Biochemist: The target is a histidine phosphatase family protein from Flavobacteriales, or possibly one domain of it: MPKKLITLLVLVFGFQSCQIAQKGELFTIYLVRHSEKDLASENEADPPLTKCGKQRSESLSRFLEDVKLDAIYSTDYSRTINTAKPTANSKELKIEKYNPRDLVGFSKLLIDAKKDVLVVGHSNTTGVLAGLLIGEELGEIDLDIYDRIYQVVISNENGRLHVFHSPFACKE

The starting binder is an antibody Fv: VH: QVQLVQSGAEVKKPGASVKVSCKASGYTFTSSYMHWVRQAPGQRPEWMGWIQPELGLTKYSQKFQDRVNLTRDTSASTVFMELINLRFEDTAIYYCIRLNDGGPWGQGTLVTVSS VL: EIVLTQSPLSLPVTLGQPASISCRSSQDLLRSSGDYGLNWFQQRPGQSPRRLIYKASNRDSGVPDRFSGSGSGTDFTLRISRVEAEDIGVYYCMQAKRLIFTFGQGTRLEIK

Predicted starting complex, target first:
Amino acid sequence: MPKKLITLLVLVFGFQSCQIAQKGELFTIYLVRHSEKDLASENEADPPLTKCGKQRSESLSRFLEDVKLDAIYSTDYSRTINTAKPTANSKELKIEKYNPRDLVGFSKLLIDAKKDVLVVGHSNTTGVLAGLLIGEELGEIDLDIYDRIYQVVISNENGRLHVFHSPFACKE
Amino acid sequence: QVQLVQSGAEVKKPGASVKVSCKASGYTFTSSYMHWVRQAPGQRPEWMGWIQPELGLTKYSQKFQDRVNLTRDTSASTVFMELINLRFEDTAIYYCIRLNDGGPWGQGTLVTVSS
Amino acid sequence: EIVLTQSPLSLPVTLGQPASISCRSSQDLLRSSGDYGLNWFQQRPGQSPRRLIYKASNRDSGVPDRFSGSGSGTDFTLRISRVEAEDIGVYYCMQAKRLIFTFGQGTRLEIK
């Protein structure tokens, strides 16, 4: 038999084996509440971040420095957008908007997209969304907690949750 | 001291609608999902759906999705289950249930569909 | 989606003897929290369901010590170490993985 024919058959079987042995079924979603907001702001509906809140947002960017992200999502509020902004700038990603009133739809979008992402939300949405992604009941985040980071690792529509606490603390 | 108190028994005709209330006390109403199940005579309990009270998010079983509507009034700590286009087989005891570990349950609301 | 299959469906027992009820799930019931979302209910004649066991092995408040739950993965067991007359009724397993409740068919426990 010619050596070229044997080599061709080996390559064909090799390519089919590589197509079957796929690693791309795992993806990770990071979820955080927006950083500290200015309670003294005249804009009560959409207050900006405090100085400490801006610093916490920078700390989030450093936490995710070596994490590859495909997308960044935020609700349409100054505090959530600005919490995501240091990470978005560092990763050269746009901040995509989502509707916090349709987390069932958004959780399905995230599961179907199978991408590594950061999601910034609110005390009453972030835990709920994390719960929807893993199929378990999670409560909301207490109003005084800003250091919680949810990491949801999804494989074949099953989610595993890890809860981290940012080491950054506001001085005061 | 968690209590789920449901509205009273109802008798309805085929084609009508029913709306059952479930008033919660003894916990932060918005912190927990509320599930609804029903149990027809001689049958296992059957899940109908849930509502997340803070955001008003809902999910329904495929069997009921065209006929059930869950709503809430957060100022009254109350969830409502509405079932439309009633049939004889909708005769059952309807329960609200806090938490996905299956309790506590409301006392149940008998809905009887009879001509 | 997730189906729970109980066995036996009818369980006649002698008063004072042990009883066991099996519940098999079509899927692994391990949750992200590391527990199993498998619960057991007792329904006495003419009464509403009463939770006995939650998270596979935790006895609910006020449930007698003779009731115990065990199991993992897809296979779970409710055990009554010594059946009493008040234990007559139907027993259901229930799971809540993915925030959806499903119930087993029920096991009717009767005294011989």

How does it sit?

Structural biologist: The structures and outcomes all come from computational prediction, with nothing measured in an assay. Numbering is sequential along each chain; H: and L: mark the heavy and light chains, and unprefixed residues are the target's.

CDR-H2 covers a hydrophobic patch on the target's helices, with H:W50 on L132, H:Q52 and H:L55 on V128, and H:L57 on L103. H:E54 hydrogen-bonds to N124. Alongside runs an acidic loop, where H:Y33 and H:N100 meet E137, L:R31 and L:S32 meet E136, and L:R98 and L:L99 lie against G135.

Biochemist: What happens with H:L99->R, L:A96->L and L:K97->Q together?

Structural biologist: The original residues only graze the target: H:L99 at E137, L:A96 at G135, and L:K97 at G135 and N158. The modelled interaction is essentially unchanged, so the starting design stays. The replacements are just as peripheral, and the arginine forms no salt bridge with E137.

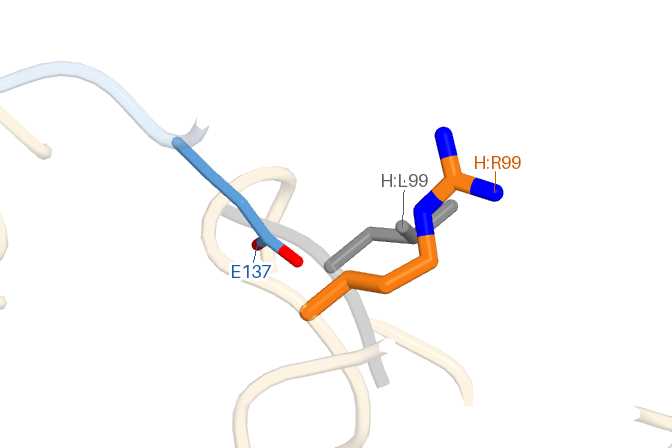
H:L99->R beside E137, with the old side chain gray, the new one orange and target residues blue, as in every close-up. Dashes in these pictures mark polar contacts in a single prediction; the discussion ignores those that don't recur across predictions.

Biochemist: And H:Q52->Y with H:E54->Q?

Structural biologist: H:Q52 rests on V128, while H:E54 bonds to N124 but sits near the like charge of E140. The pair is predicted to boost binding and becomes the best design so far. H:Y52 keeps the V128 contact and adds a hydrogen bond to E140. H:Q54 only brushes N124 and E140, and H:Y33 loses its backbone bond to E137. The new bond and the relief of repulsion could both help, but their shares can't be separated.

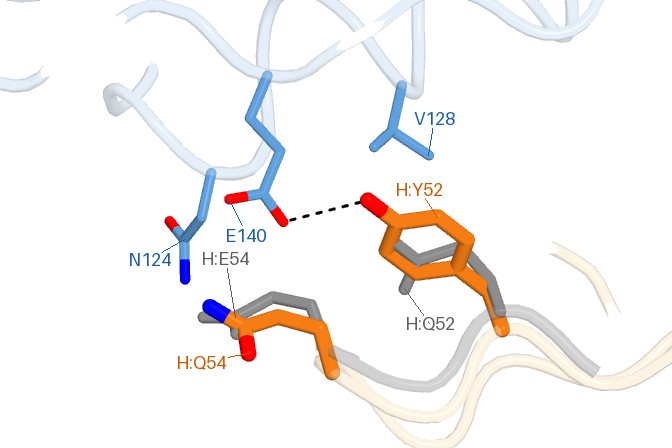
H:E54->Q and H:Q52->Y with N124, V128 and E140.

Biochemist: From there, what does H:Y52->K do?

Structural biologist: It replaces the tyrosine spanning V128 and E140. The modelled interaction gets weaker, so the tyrosine stays. Lysine forms a salt bridge with E140 but leaves V128. H:N100 gains a backbone bond to E137, while L:L99 loses one to G135. Charge pairing apparently can't make up for a ring that covers a hydrophobic surface while offering a hydroxyl.

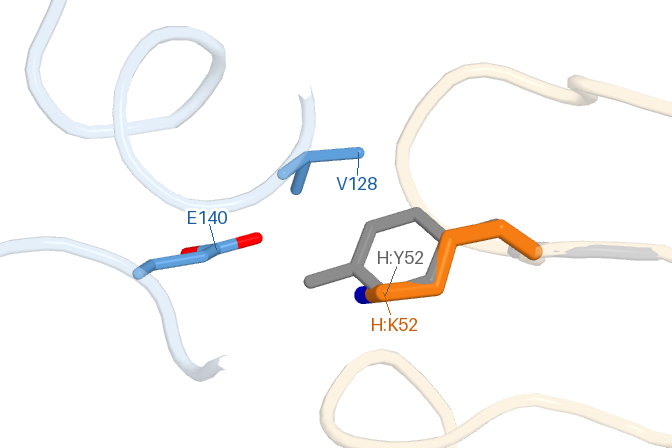
H:Y52->K with V128 and E140.

Biochemist: How about L:R31->S?

Structural biologist: That arginine lies against E136. The calculation favors the change, and it is carried forward. Serine hardly reaches E136, and L:S33 loses a backbone bond to it, while H:Y52 now also packs against E140. These contacts don't clearly explain the gain, though the arginine had no salt bridge to lose.

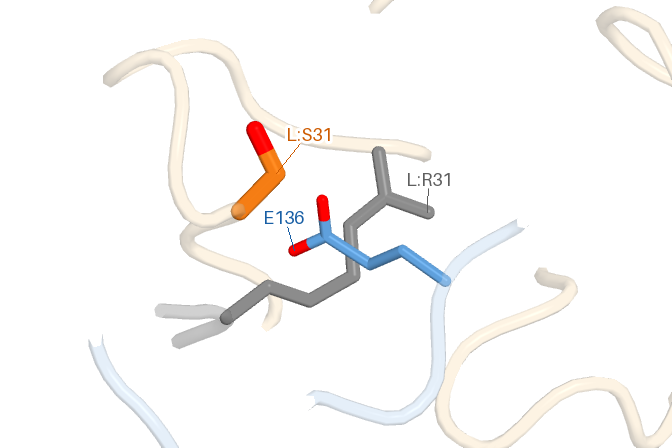
L:R31->S beside E136.

Biochemist: What about H:Y33->E with L:R98->S?

Structural biologist: H:Y33 leans on E137; L:R98 bonds backbone to backbone with G135 and also hydrogen-bonds to N158. This mutant is predicted to destabilize the complex severely and is dropped. Its placement is too uncertain to read contacts from. A glutamate beside E137 could be repelled, but either change might be responsible.

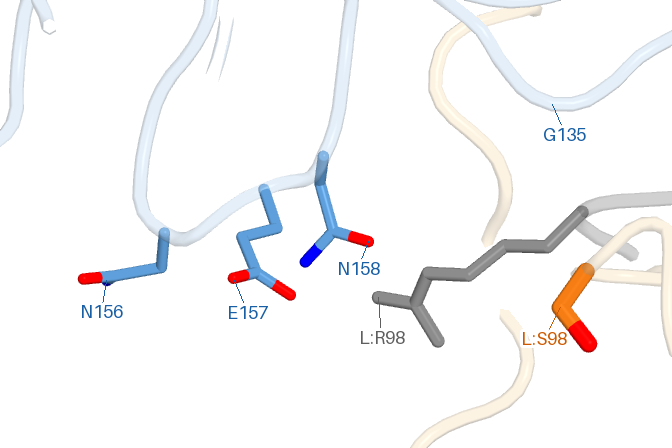
L:R98->S overlaid on the earlier design's pose, with G135, N156, E157 and N158.

Biochemist: And H:S31->F, H:Y33->N and H:Y52->F?

Structural biologist: H:S31 skims E137 and E140, H:Y33 contacts E137, and H:Y52 covers V128 and E140, bonding to the latter. The modelled interaction gets much weaker, so none is kept. Again there is no reliable pose. Losing the ring at H:33 and the hydroxyl at H:52 may both matter, as may the added bulk at H:31.

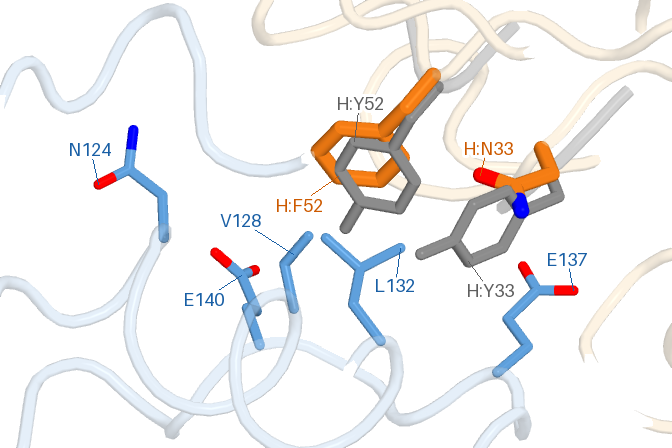
H:Y52->F and H:Y33->N with N124, V128, L132, E137 and E140.

Biochemist: What does H:Y33->H do alone?

Structural biologist: It swaps the ring resting on E137 for a smaller, more polar one. That is predicted to diminish binding, and tyrosine remains. Histidine still packs on E137 and adds backbone and side-chain hydrogen bonds to it, but H:Y52 stops packing on E140 and H:L55 on N124. Extra bonds at one spot may not repay a looser fit nearby.

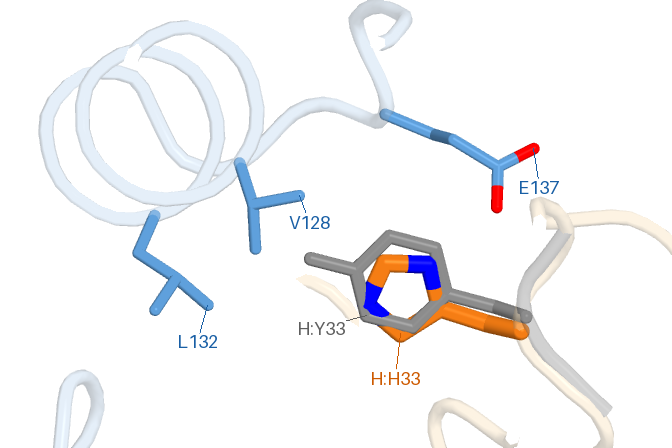
H:Y33->H with V128, L132 and E137.

Biochemist: How does H:L55->K with L:L30->S fare?

Structural biologist: H:L55 nestles against N124, T125 and V128; L:L30 has no consistent contact. The calculation disfavors the pair, so both leucines stay. The lysine only skims P100, N124 and T125, and the serine stays clear of the target. Lost packing on an uncharged surface is a plausible cause, though the light-chain change could act indirectly.

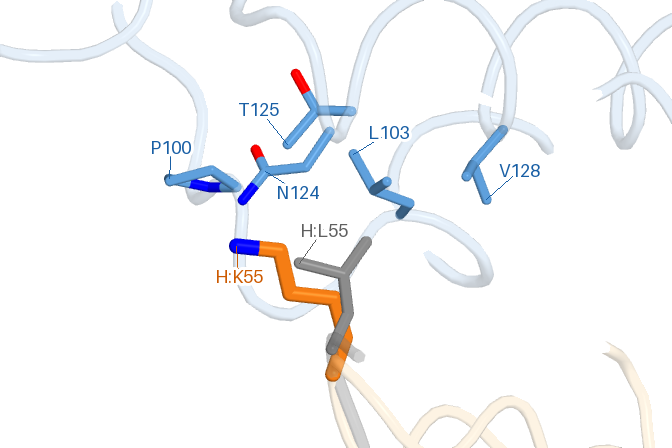
H:L55->K with P100, L103, N124, T125 and V128.

Biochemist: And H:L99->V, H:N100->K and L:F101->L?

Structural biologist: The heavy-chain residues both lightly touch E137, and L:F101 makes no lasting contact. Together the changes are predicted to stabilize the complex, making this the best design so far. H:K100 packs against E137, while H:V99 and L:L101 stay off the target. CDR-H2 also resettles: H:Q54 bonds to N124 and H:L57 gains D102 and V104, as packing fades between H:W50 and V104, H:Y52 and E140, and H:L55 and N124. Lysine plausibly suits the acidic loop, but no salt bridge appears, and it can't take sole credit.

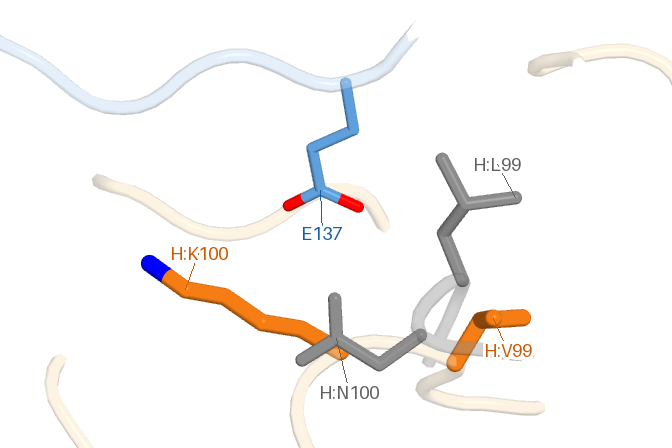
H:N100->K and H:L99->V beside E137.

Biochemist: What about H:T58->Y, L:S31->N and L:R98->K?

Structural biologist: H:T58 grazes V104, L:S31 grazes E136, and L:R98 lies on G135. Predicted binding holds about level, so they aren't adopted. The tyrosine and asparagine remain marginal, while lysine keeps G135 and bonds to the backbone of I134. These positions seem to have some latitude, unless opposing effects cancel.

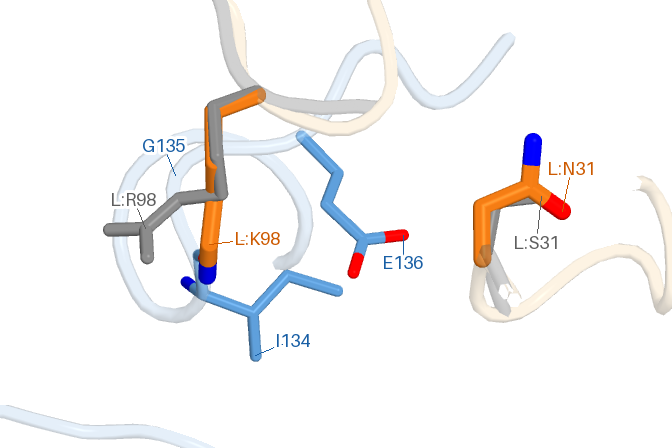
L:R98->K and L:S31->N with I134, G135 and E136.

Biochemist: And H:W50->F, H:Y52->S and H:L57->M?

Structural biologist: H:W50 covers L132, H:Y52 bridges V128 and E140, and H:L57 packs on D102, L103 and V104. The modelled interaction gets weaker, and all three are left behind. Phenylalanine barely reaches L132, serine loses steady contact, and methionine shifts to V104, V128 and L132. H:L55 picks up V128 and H:Y33 a backbone bond to E137, but the bonds from H:S31 to E140 and H:Q54 to N124 disappear. The smaller side chains at H:50 and H:52 probably leave the patch underfilled.

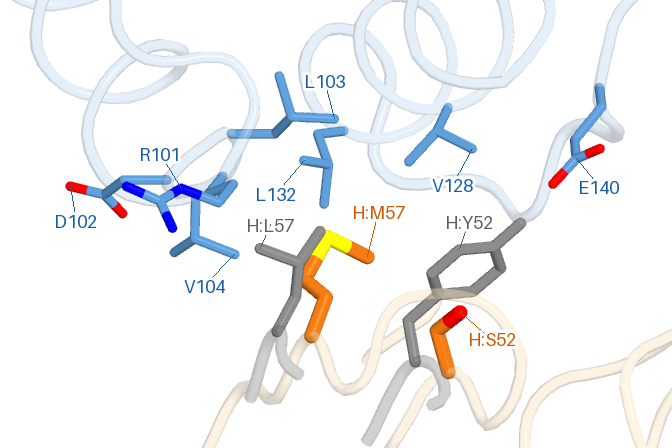
H:L57->M and H:Y52->S with R101, D102, L103, V104, V128, L132 and E140.

Biochemist: What comes of H:S31->E, H:Y33->H and L:R98->Y?

Structural biologist: H:S31 hydrogen-bonds to E140, with H:Y33 on E137 and L:R98 on G135. This combination is disfavored by the calculation and set aside. The glutamate presses a like charge against E140, histidine again bonds to E137, and L:Y98 spreads over G135 and E136. H:Q54 lets go of N124, and H:L57 of V104. Repulsion may contribute, but the histidine was already unfavorable alone.

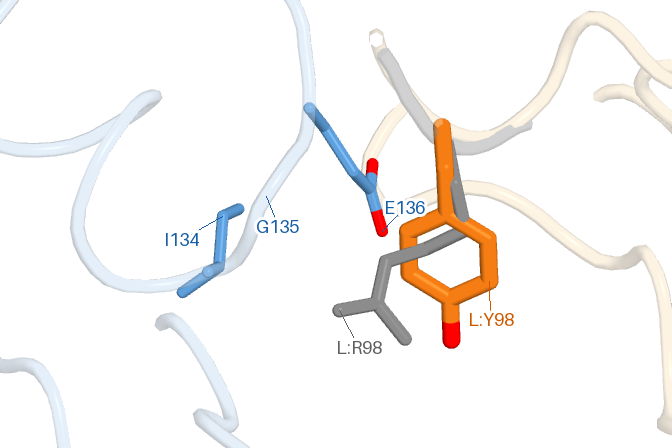
L:R98->Y with I134, G135 and E136.

Biochemist: And H:Y33->P by itself?

Structural biologist: Here the tyrosine on E137 gives way to a compact, rigid residue. Predicted binding diminishes, so tyrosine is retained. Proline still packs on E137, yet H:S31 and H:Y52 lose their bonds to E140, and H:Q54 its bond to N124. As with histidine, the neighbors suffer, suggesting that H:Y33 helps position them.

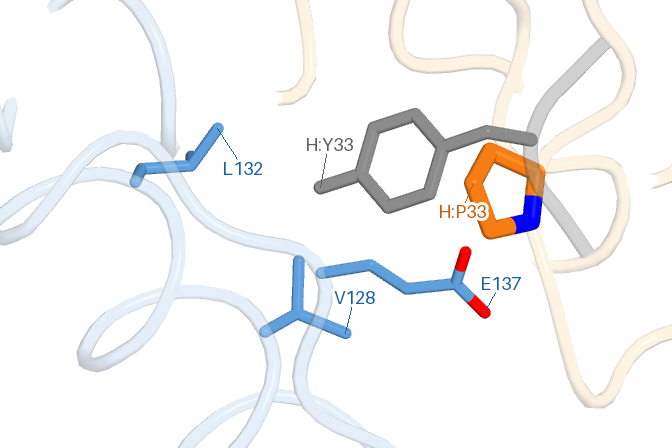
H:Y33->P with V128, L132 and E137.

Biochemist: How about H:G102->E, L:S31->T and L:I100->P?

Structural biologist: Of the originals, only L:S31 touches the target, faintly, at E136. The mutant is predicted to destabilize the complex and isn't kept. The replacements are no more engaged, but their surroundings shift. H:Y33 bonds to the L138 backbone and H:H35 to E137, while H:D101 comes near E137's like charge. L:K97 stops packing on E136, and L:L99 on G135 and E136. Proline may reshape CDR-L3, or replacing glycine may disturb CDR-H3.

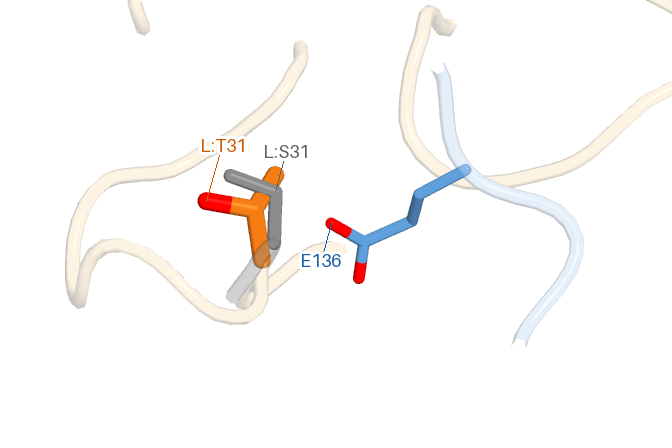
L:S31->T beside E136.

Biochemist: And H:Y33->F, H:K100->R and L:S31->Y?

Structural biologist: H:Y33 and H:K100 both rest on E137, and L:S31 brushes E136. The modelled interaction weakens, leaving the best design so far in place. Phenylalanine packs on V128 and E137, with a backbone bond to the latter; arginine keeps E137, and L:Y31 packs on E136. Other contacts are traded, with H:W50 gaining V104 as H:L57 loses it, H:Q54 losing its N124 bond, and L:K97 leaving E136. No single cause stands out, although bulk at L:31 echoes the less favorable starting arginine.

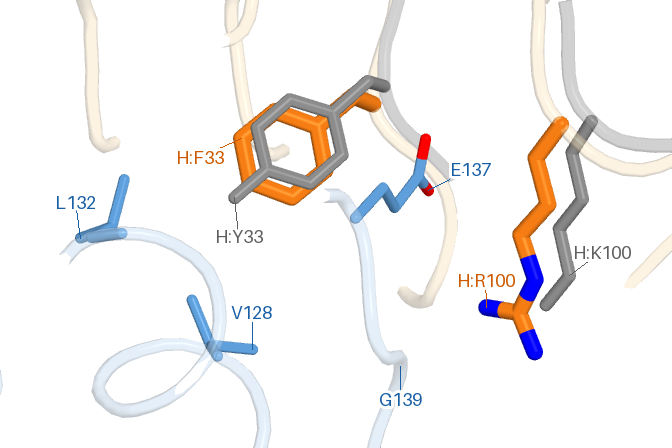
H:Y33->F and H:K100->R with V128, L132, E137 and G139.

Biochemist: Which design comes out best overall?

Structural biologist: The one carrying H:Q52->Y, H:E54->Q, H:L99->V, H:N100->K, L:R31->S and L:F101->L. Its interface is confidently modelled, and its predicted binding is far stronger than the starting design's. Its sequence is: VH: QVQLVQSGAEVKKPGASVKVSCKASGYTFTSSYMHWVRQAPGQRPEWMGWIYPQLGLTKYSQKFQDRVNLTRDTSASTVFMELINLRFEDTAIYYCIRVKDGGPWGQGTLVTVSS VL: EIVLTQSPLSLPVTLGQPASISCRSSQDLLSSSGDYGLNWFQQRPGQSPRRLIYKASNRDSGVPDRFSGSGSGTDFTLRISRVEAEDIGVYYCMQAKRLILTFGQGTRLEIK

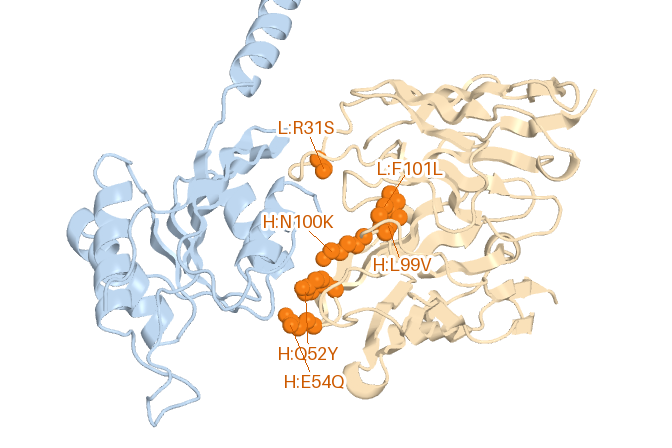
The whole final complex, with the target pale blue, the binder pale orange and side chains that differ from the start as orange spheres.

Biochemist: So what does this target want from a binder?

Structural biologist: The predictions favor large, uncharged side chains on the helical patch: H:W50 on L132, H:L57 across D102 to V104, and H:Y52 covering V128 while bonding to E140. Around E140 they favor neutral hydrogen-bond donors, including H:S31 and H:Q54, which also bonds to N124.

Along the acidic loop, they favor tyrosine at H:33 against E137, with H:K100 alongside, and a small residue at L:31. L:S32 bonds to E136, while L:K97, L:R98 and L:L99 pack along G135 to E137, with L:L99 bonding to the G135 backbone.

They argue most directly against replacing H:Y33 or H:Y52. Combined changes also caution against acids near E137 or E140, lysine at H:55, and proline or a lost glycine in the CDR3 loops. Even on this acidic surface, a new salt bridge or hydrogen bond is not predicted to pay when it costs the surrounding packing.